Student: The target is a bacterial transporter, or possibly one domain of it: MTDPLHGVTLQTIVERLADEYGWEGLAQRVPVRCFQYDPSVQSSLKFLRKTPWARARVEALYVDLVTR

The starting minibinder is: SLELLLSLIERLIRALERSEELREFAAKFAEIVRRIRASGGGGIAEVYAEFSQILTELFRRGQASVEMFDLFESITEVFDELLEEEEEEEEDD

Tutor: Every structure and binding effect discussed here is predicted by computation rather than measured.

Student: In the binder, Ser52 on helix 3 grazes the target's Pro52 and Trp53. On helix 4, Val66 brushes Pro31 and Asp70 forms a salt bridge with Arg33. Is S52E/V66I/D70N predicted to be deleterious?

Tutor: Yes, deleterious. Glu52 hydrogen-bonds to the Trp53 backbone and Ile66 rests against Pro31, but uncharged Asn70 loses the salt bridge, and the binder's Glu73 leaves Val32. Those losses may outweigh the gains.

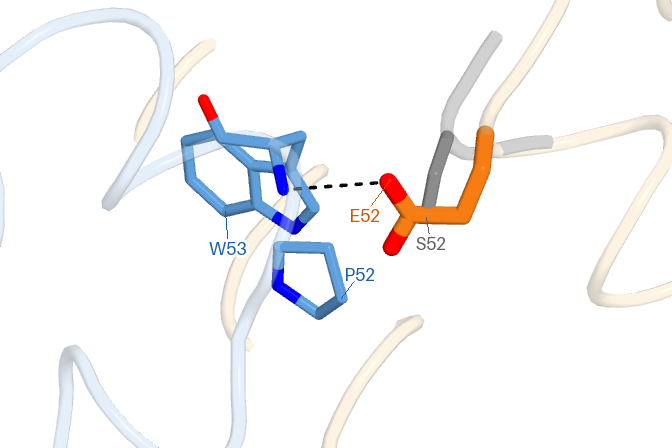
S52E beside Pro52 and Trp53, with the old side chain gray, the new one orange and target residues blue. In every panel, a dashed line is a polar contact in that particular model; the text counts only contacts that most of the models share.

Student: On binder helix 4, Phe69 contacts the target's Pro31 and Trp53. Glu73 lies against Val32, Arg33 and Phe47 and hydrogen-bonds to the Arg33 backbone. Is F69Y/E73R expected to bind worse?

Tutor: Yes, far worse, with no reliable bound structure. Arg73 may repel Arg33, though either mutation could be responsible.

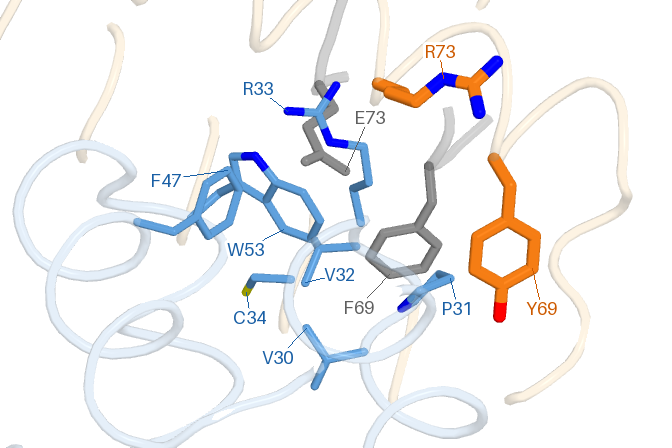
F69Y/E73R near the target's Pro31, Arg33 and Trp53.

Student: F51V/D70Y/E73D changes both of those acids facing Arg33, plus Phe51 on helix 3, which skims Trp53. Tell me whether predicted binding gets better or worse.

Tutor: Much worse, and the binder's placement is uncertain. Removing one acid and shortening another plausibly loosens the hold on Arg33.

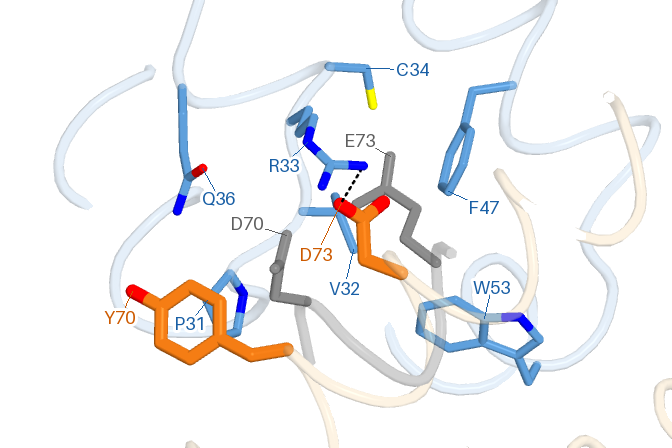
D70Y and E73D near the target's Val32, Arg33 and Phe47.

Student: The binder's Glu77, on helix 4, also pairs with Arg33. Which better describes E77H, a stronger or weaker predicted binder?

Tutor: Neither; it is about equivalent. His77 makes no lasting contact, so this salt bridge seems dispensable, perhaps because Asp70 already pairs with that arginine.

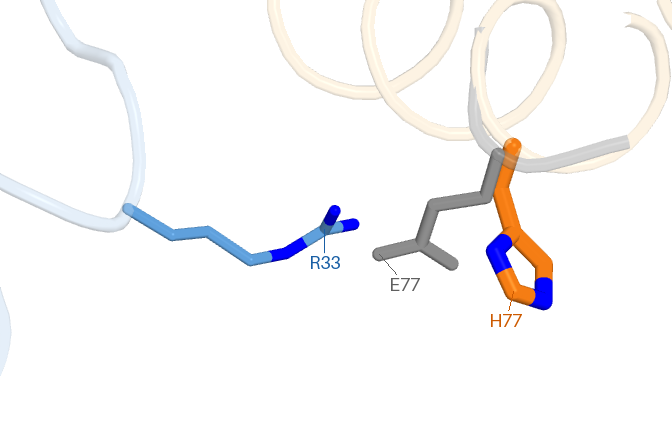
E77H with the target's Arg33.

Student: F69G/E73L removes the ring against Pro31 and Trp53 and the acid at the Arg33 backbone. Would the modelled complex be more or less stable?

Tutor: Far less stable, with no trustworthy arrangement. Glycine offers no side chain and tends to destabilize helices, while leucine's side chain cannot hydrogen-bond. Both could matter.

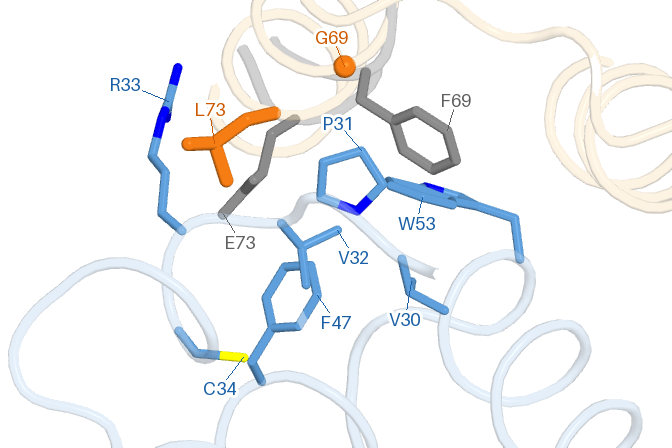
F69G/E73L overlaid on the earlier design's pose, near Pro31, Arg33 and Trp53.

Student: Is F51Y, at the ring that just reaches the target's Trp53, deleterious in the predictions?

Tutor: Yes. Tyr51 touches Trp53 just as lightly, so the contacts don't explain the loss.

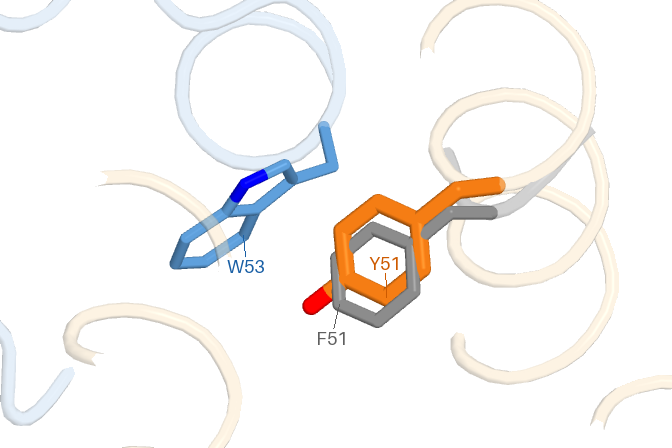
F51Y with the target's Trp53.

Student: E73K alone replaces the acid lying against Val32, Arg33 and Phe47. Is it expected to bind worse?

Tutor: Yes, far worse, and no convincing complex emerges. This isolates the binder's position 73. Lysine cannot accept a hydrogen bond from the Arg33 backbone, and it probably brings unwelcome positive charge.

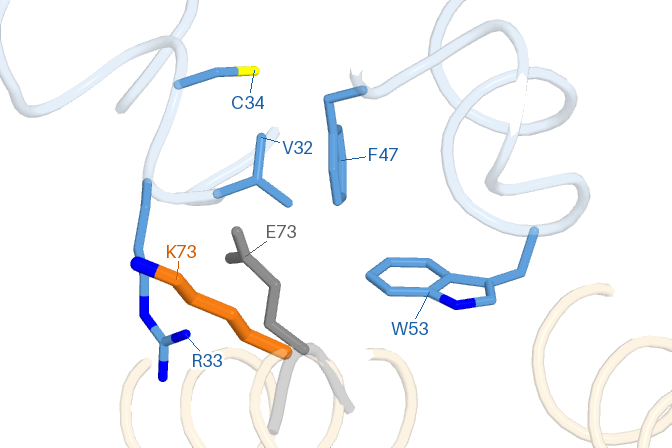
E73K overlaid on the earlier design's pose, near Val32, Arg33 and Phe47.

Student: F69M swaps the ring touching Pro31 and Trp53 for a flexible chain. Tell me whether modelled binding is better or worse.

Tutor: Much worse. Met69 still touches both residues, so the difference may be shape: a flat, rigid ring suits proline and tryptophan surfaces.

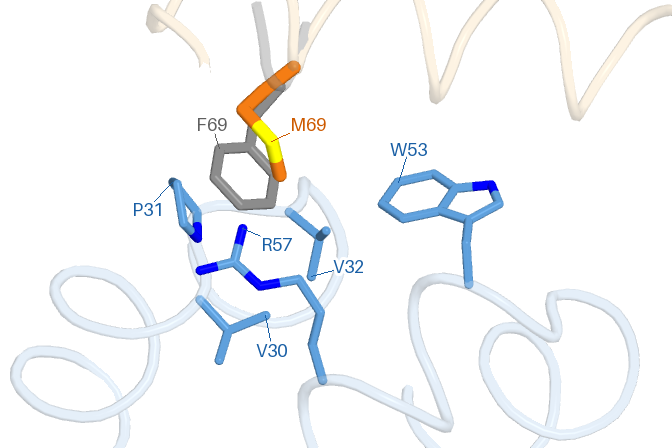
F69M near the target's Pro31 and Trp53.

Student: F51H/F69W/E77F alters the light Trp53 contact, the ring by Pro31 and an Arg33 salt bridge. Is that a stronger or weaker predicted binder?

Tutor: A far weaker one. Trp69 adds Val30 and Val32 contacts, and the binder's Tyr48 hydrogen-bonds to the Lys50 backbone, but His51 and Phe77 hold nothing on the target. More contact at 69 doesn't guarantee improvement, though no single mutation can be blamed.

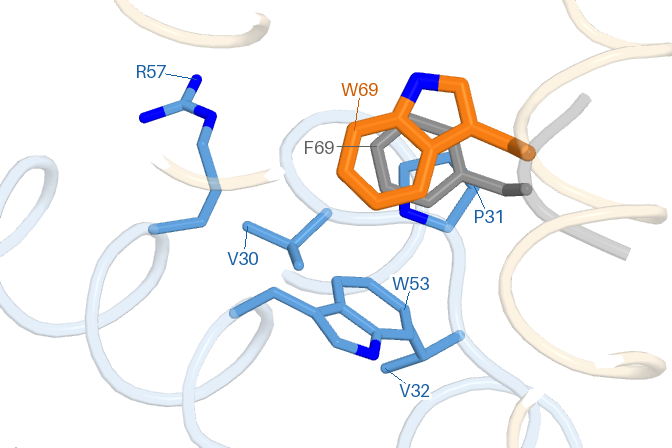
F69W near the target's Val30, Pro31, Val32 and Trp53.

Student: The binder's Ala27 on helix 2, Leu58 on helix 3 and Gln63 in a loop have no persistent target contacts. Would A27P/L58M/Q63E make the modelled complex more or less stable?

Tutor: About equally stable. The replacements also stay off the target, which probably explains it. The starting sequence remains the working design.

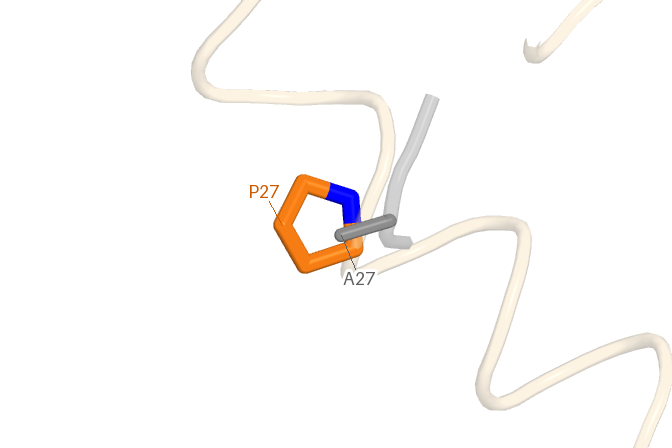
A27P, with no target residue close enough to draw.

Student: Phe72 on binder helix 4 joins Phe69 against Trp53, while Glu77 pairs with Arg33. Is F69K/F72W/E77L predicted to be deleterious?

Tutor: Yes, severely, leaving no dependable binding mode. Charged lysine at a hydrophobic contact is a likely culprit, though the bulkier Trp72 may contribute.

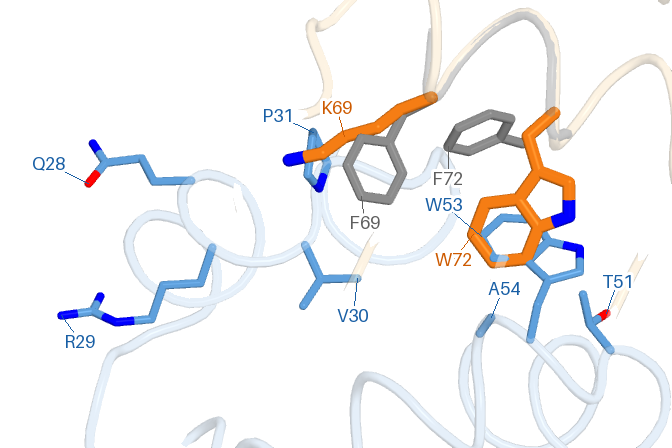
F69K and F72W overlaid on the earlier design's pose, near Pro31 and Trp53.

Student: The binder's Thr56, on helix 3, only grazes the target's Ala56. Is T56I expected to bind worse?

Tutor: No, better. Ile56 nestles against both Trp53 and Ala56, so replacing a hydroxyl with more hydrocarbon seems to suit this nonpolar patch. T56I enters the working design.

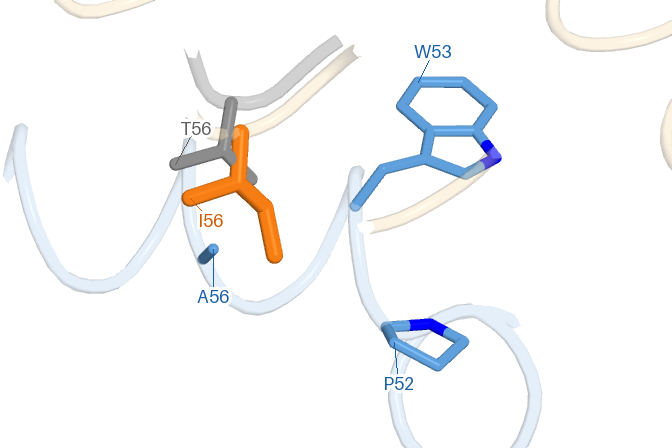
T56I near the target's Pro52, Trp53 and Ala56.

Student: E73D shortens the acid touching Val32, Arg33 and Phe47. Tell me whether predicted binding is better or worse than the working design's.

Tutor: Much worse. Asp73 keeps the backbone hydrogen bond and even forms a salt bridge with Arg33, but loses Phe47, while the binder's Val66 leaves Pro31. Glutamate's reach appears to matter, beyond its charge.

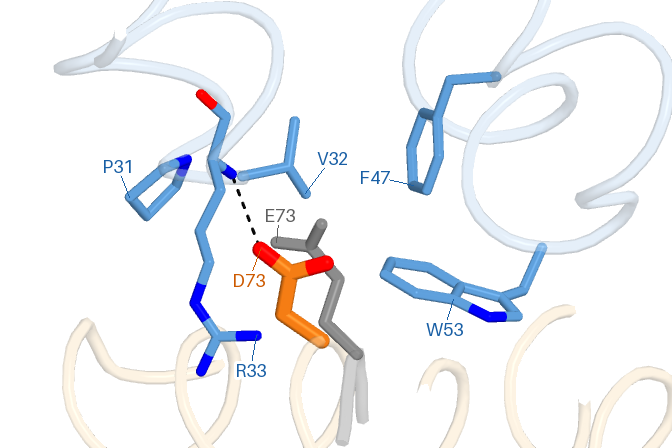
E73D near the target's Val32, Arg33 and Phe47.

Student: On binder helix 3, Tyr48 leans on Pro52, and Ser52 brushes Pro52 and Trp53. On helix 4, Ser74 hydrogen-bonds to Arg33. Is Y48L/S52N/S74D a stronger or weaker predicted binder?

Tutor: A stronger one. Asn52 rests on Pro52 and hydrogen-bonds to the Trp53 backbone, and Asp74 forms a salt bridge with Arg33. Phe69 gains Val32, and Asp70 adds a backbone hydrogen bond with Arg33. These gains may outweigh Leu48 leaving the target and Ile56 losing Trp53. Credit cannot be divided, and all three mutations carry forward.

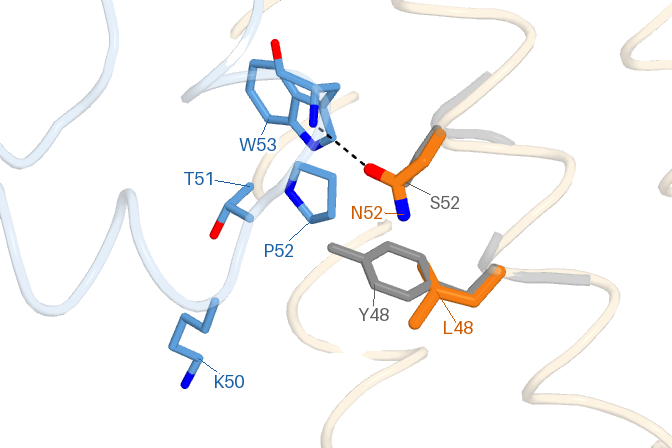
Y48L and S52N near the target's Pro52 and Trp53.

Student: On binder helix 4, Phe72 presses against Trp53 and Thr76 hydrogen-bonds to it. Would F72L/T76E make the modelled complex more or less stable?

Tutor: Far less stable. Both replacements keep those interactions, and Glu76 reaches Thr51. However, Asn52 loses its hydrogen bond, Glu73 leaves Trp53, and Ile56 shifts from Ala56 to Pro52 and Trp53. The fit around the tryptophan seems disturbed.

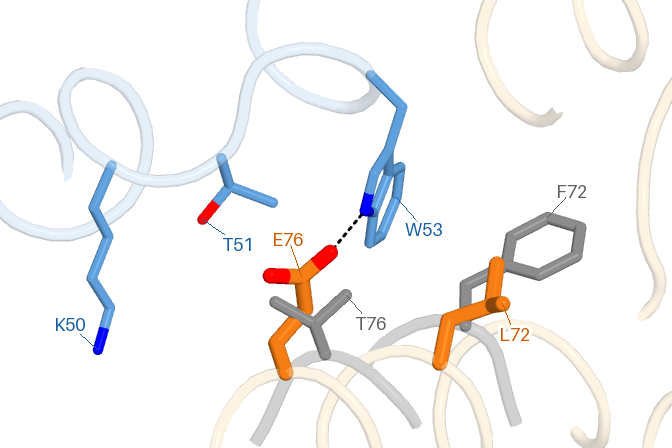
F72L/T76E near the target's Lys50, Thr51 and Trp53.

Student: The binder's Ile56 contacts Ala56, and Asp70 holds Arg33 by a salt bridge and a backbone hydrogen bond. Is I56E/D70E deleterious in the predictions?

Tutor: Yes, strongly. Glu56 stays against Ala56, putting charge on a nonpolar patch, and the longer Glu70 scarcely meets Arg33. Asn52's hydrogen bond and Phe69's Val32 contact also disappear. Either mutation could be at fault.

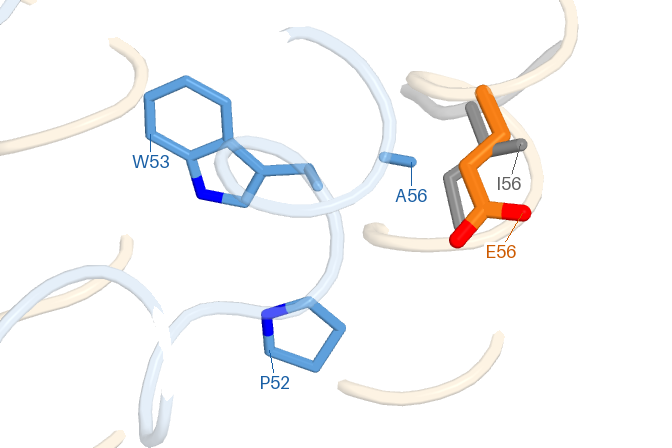
I56E near the target's Pro52, Trp53 and Ala56.

Student: Leu55 on binder helix 3 touches Trp53, and Phe69 touches Pro31, Val32 and Trp53. Is L55V/F69Y expected to bind worse?

Tutor: No, better, and both join the working design. Val55 keeps its contact, and Ile56 regains Trp53, though Asn52 loses its hydrogen bond. Tyr69 preserves the ring's contacts and hydrogen-bonds to the target's Arg57, a plausible but unisolated source of the gain. That also points to E73R as the trouble in F69Y/E73R.

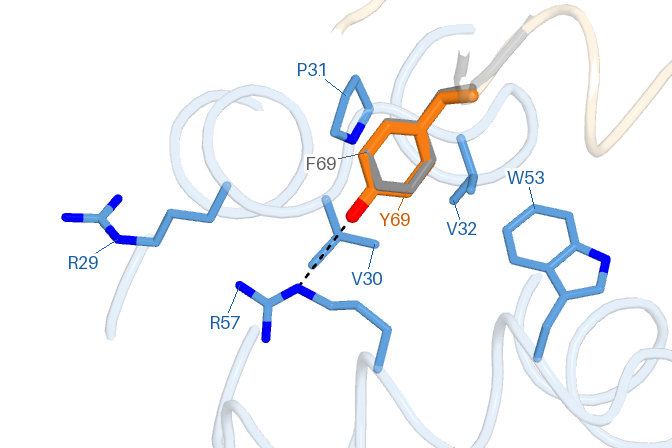
F69Y near the target's Pro31, Val32, Trp53 and Arg57.

Student: Phe59 on binder helix 3 lies against Trp53 and Arg57, and Glu73 touches Val32, Arg33, Phe47 and Trp53. Tell me whether F59L/E73D leaves predicted binding better or worse.

Tutor: Worse. Leu59 loses Trp53, Asp73 loses Phe47 and Trp53, and Asp70's salt bridge breaks, although Ile56 picks up Pro52. The smaller side chains probably leave the target's aromatic rings less covered.

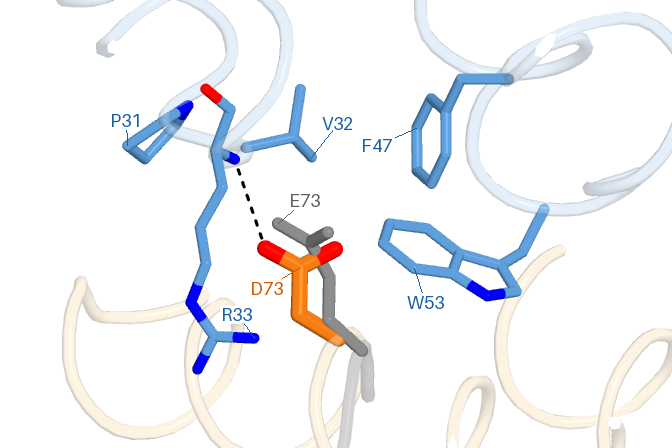
E73D near the target's Arg33, Phe47 and Trp53.

Student: Which design is best overall?

Tutor: The one carrying Y48L/S52N/L55V/T56I/F69Y/S74D, predicted to bind far better than the start, with a confidently modelled interface: SLELLLSLIERLIRALERSEELREFAAKFAEIVRRIRASGGGGIAEVLAEFNQIVIELFRRGQASVEMYDLFEDITEVFDELLEEEEEEEEDD

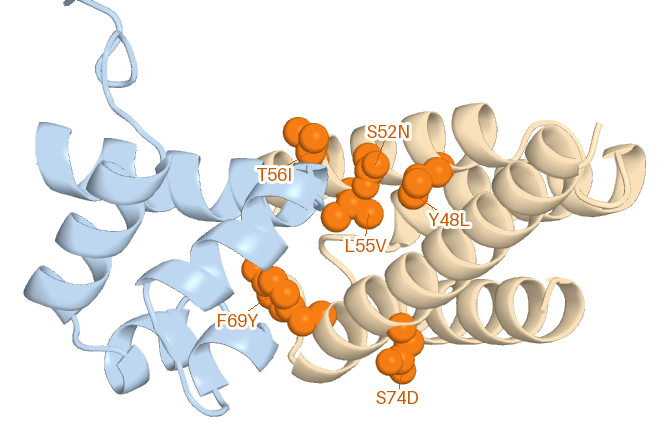
The final complex, with the target pale blue, the binder pale orange and side chains changed from the start as orange spheres.

Student: What does this target want from a binder?

Tutor: The predictions favor a hydrophobic surround for the target's Trp53, built from the binder's Val55, Ile56, Phe59, Tyr69 and Phe72, with Thr76 supplying a hydrogen bond and Asn52 resting on nearby Pro52. Position 69 does best with a six-membered aromatic ring against Pro31, and tyrosine there can also reach Arg57.

Around the target's Arg33, they favor acids of the appropriate length: Glu73 above all, which also reaches Val32 and Phe47, supported by Asp70 and Asp74. Glu77 appears replaceable.

They argue against positive or shorter side chains at 73, losing the ring at 69, and tyrosine at 51. Less certainly, since those mutations came in combinations, they discourage charge at 56, replacing Asp70, and shrinking Phe59 or Phe72.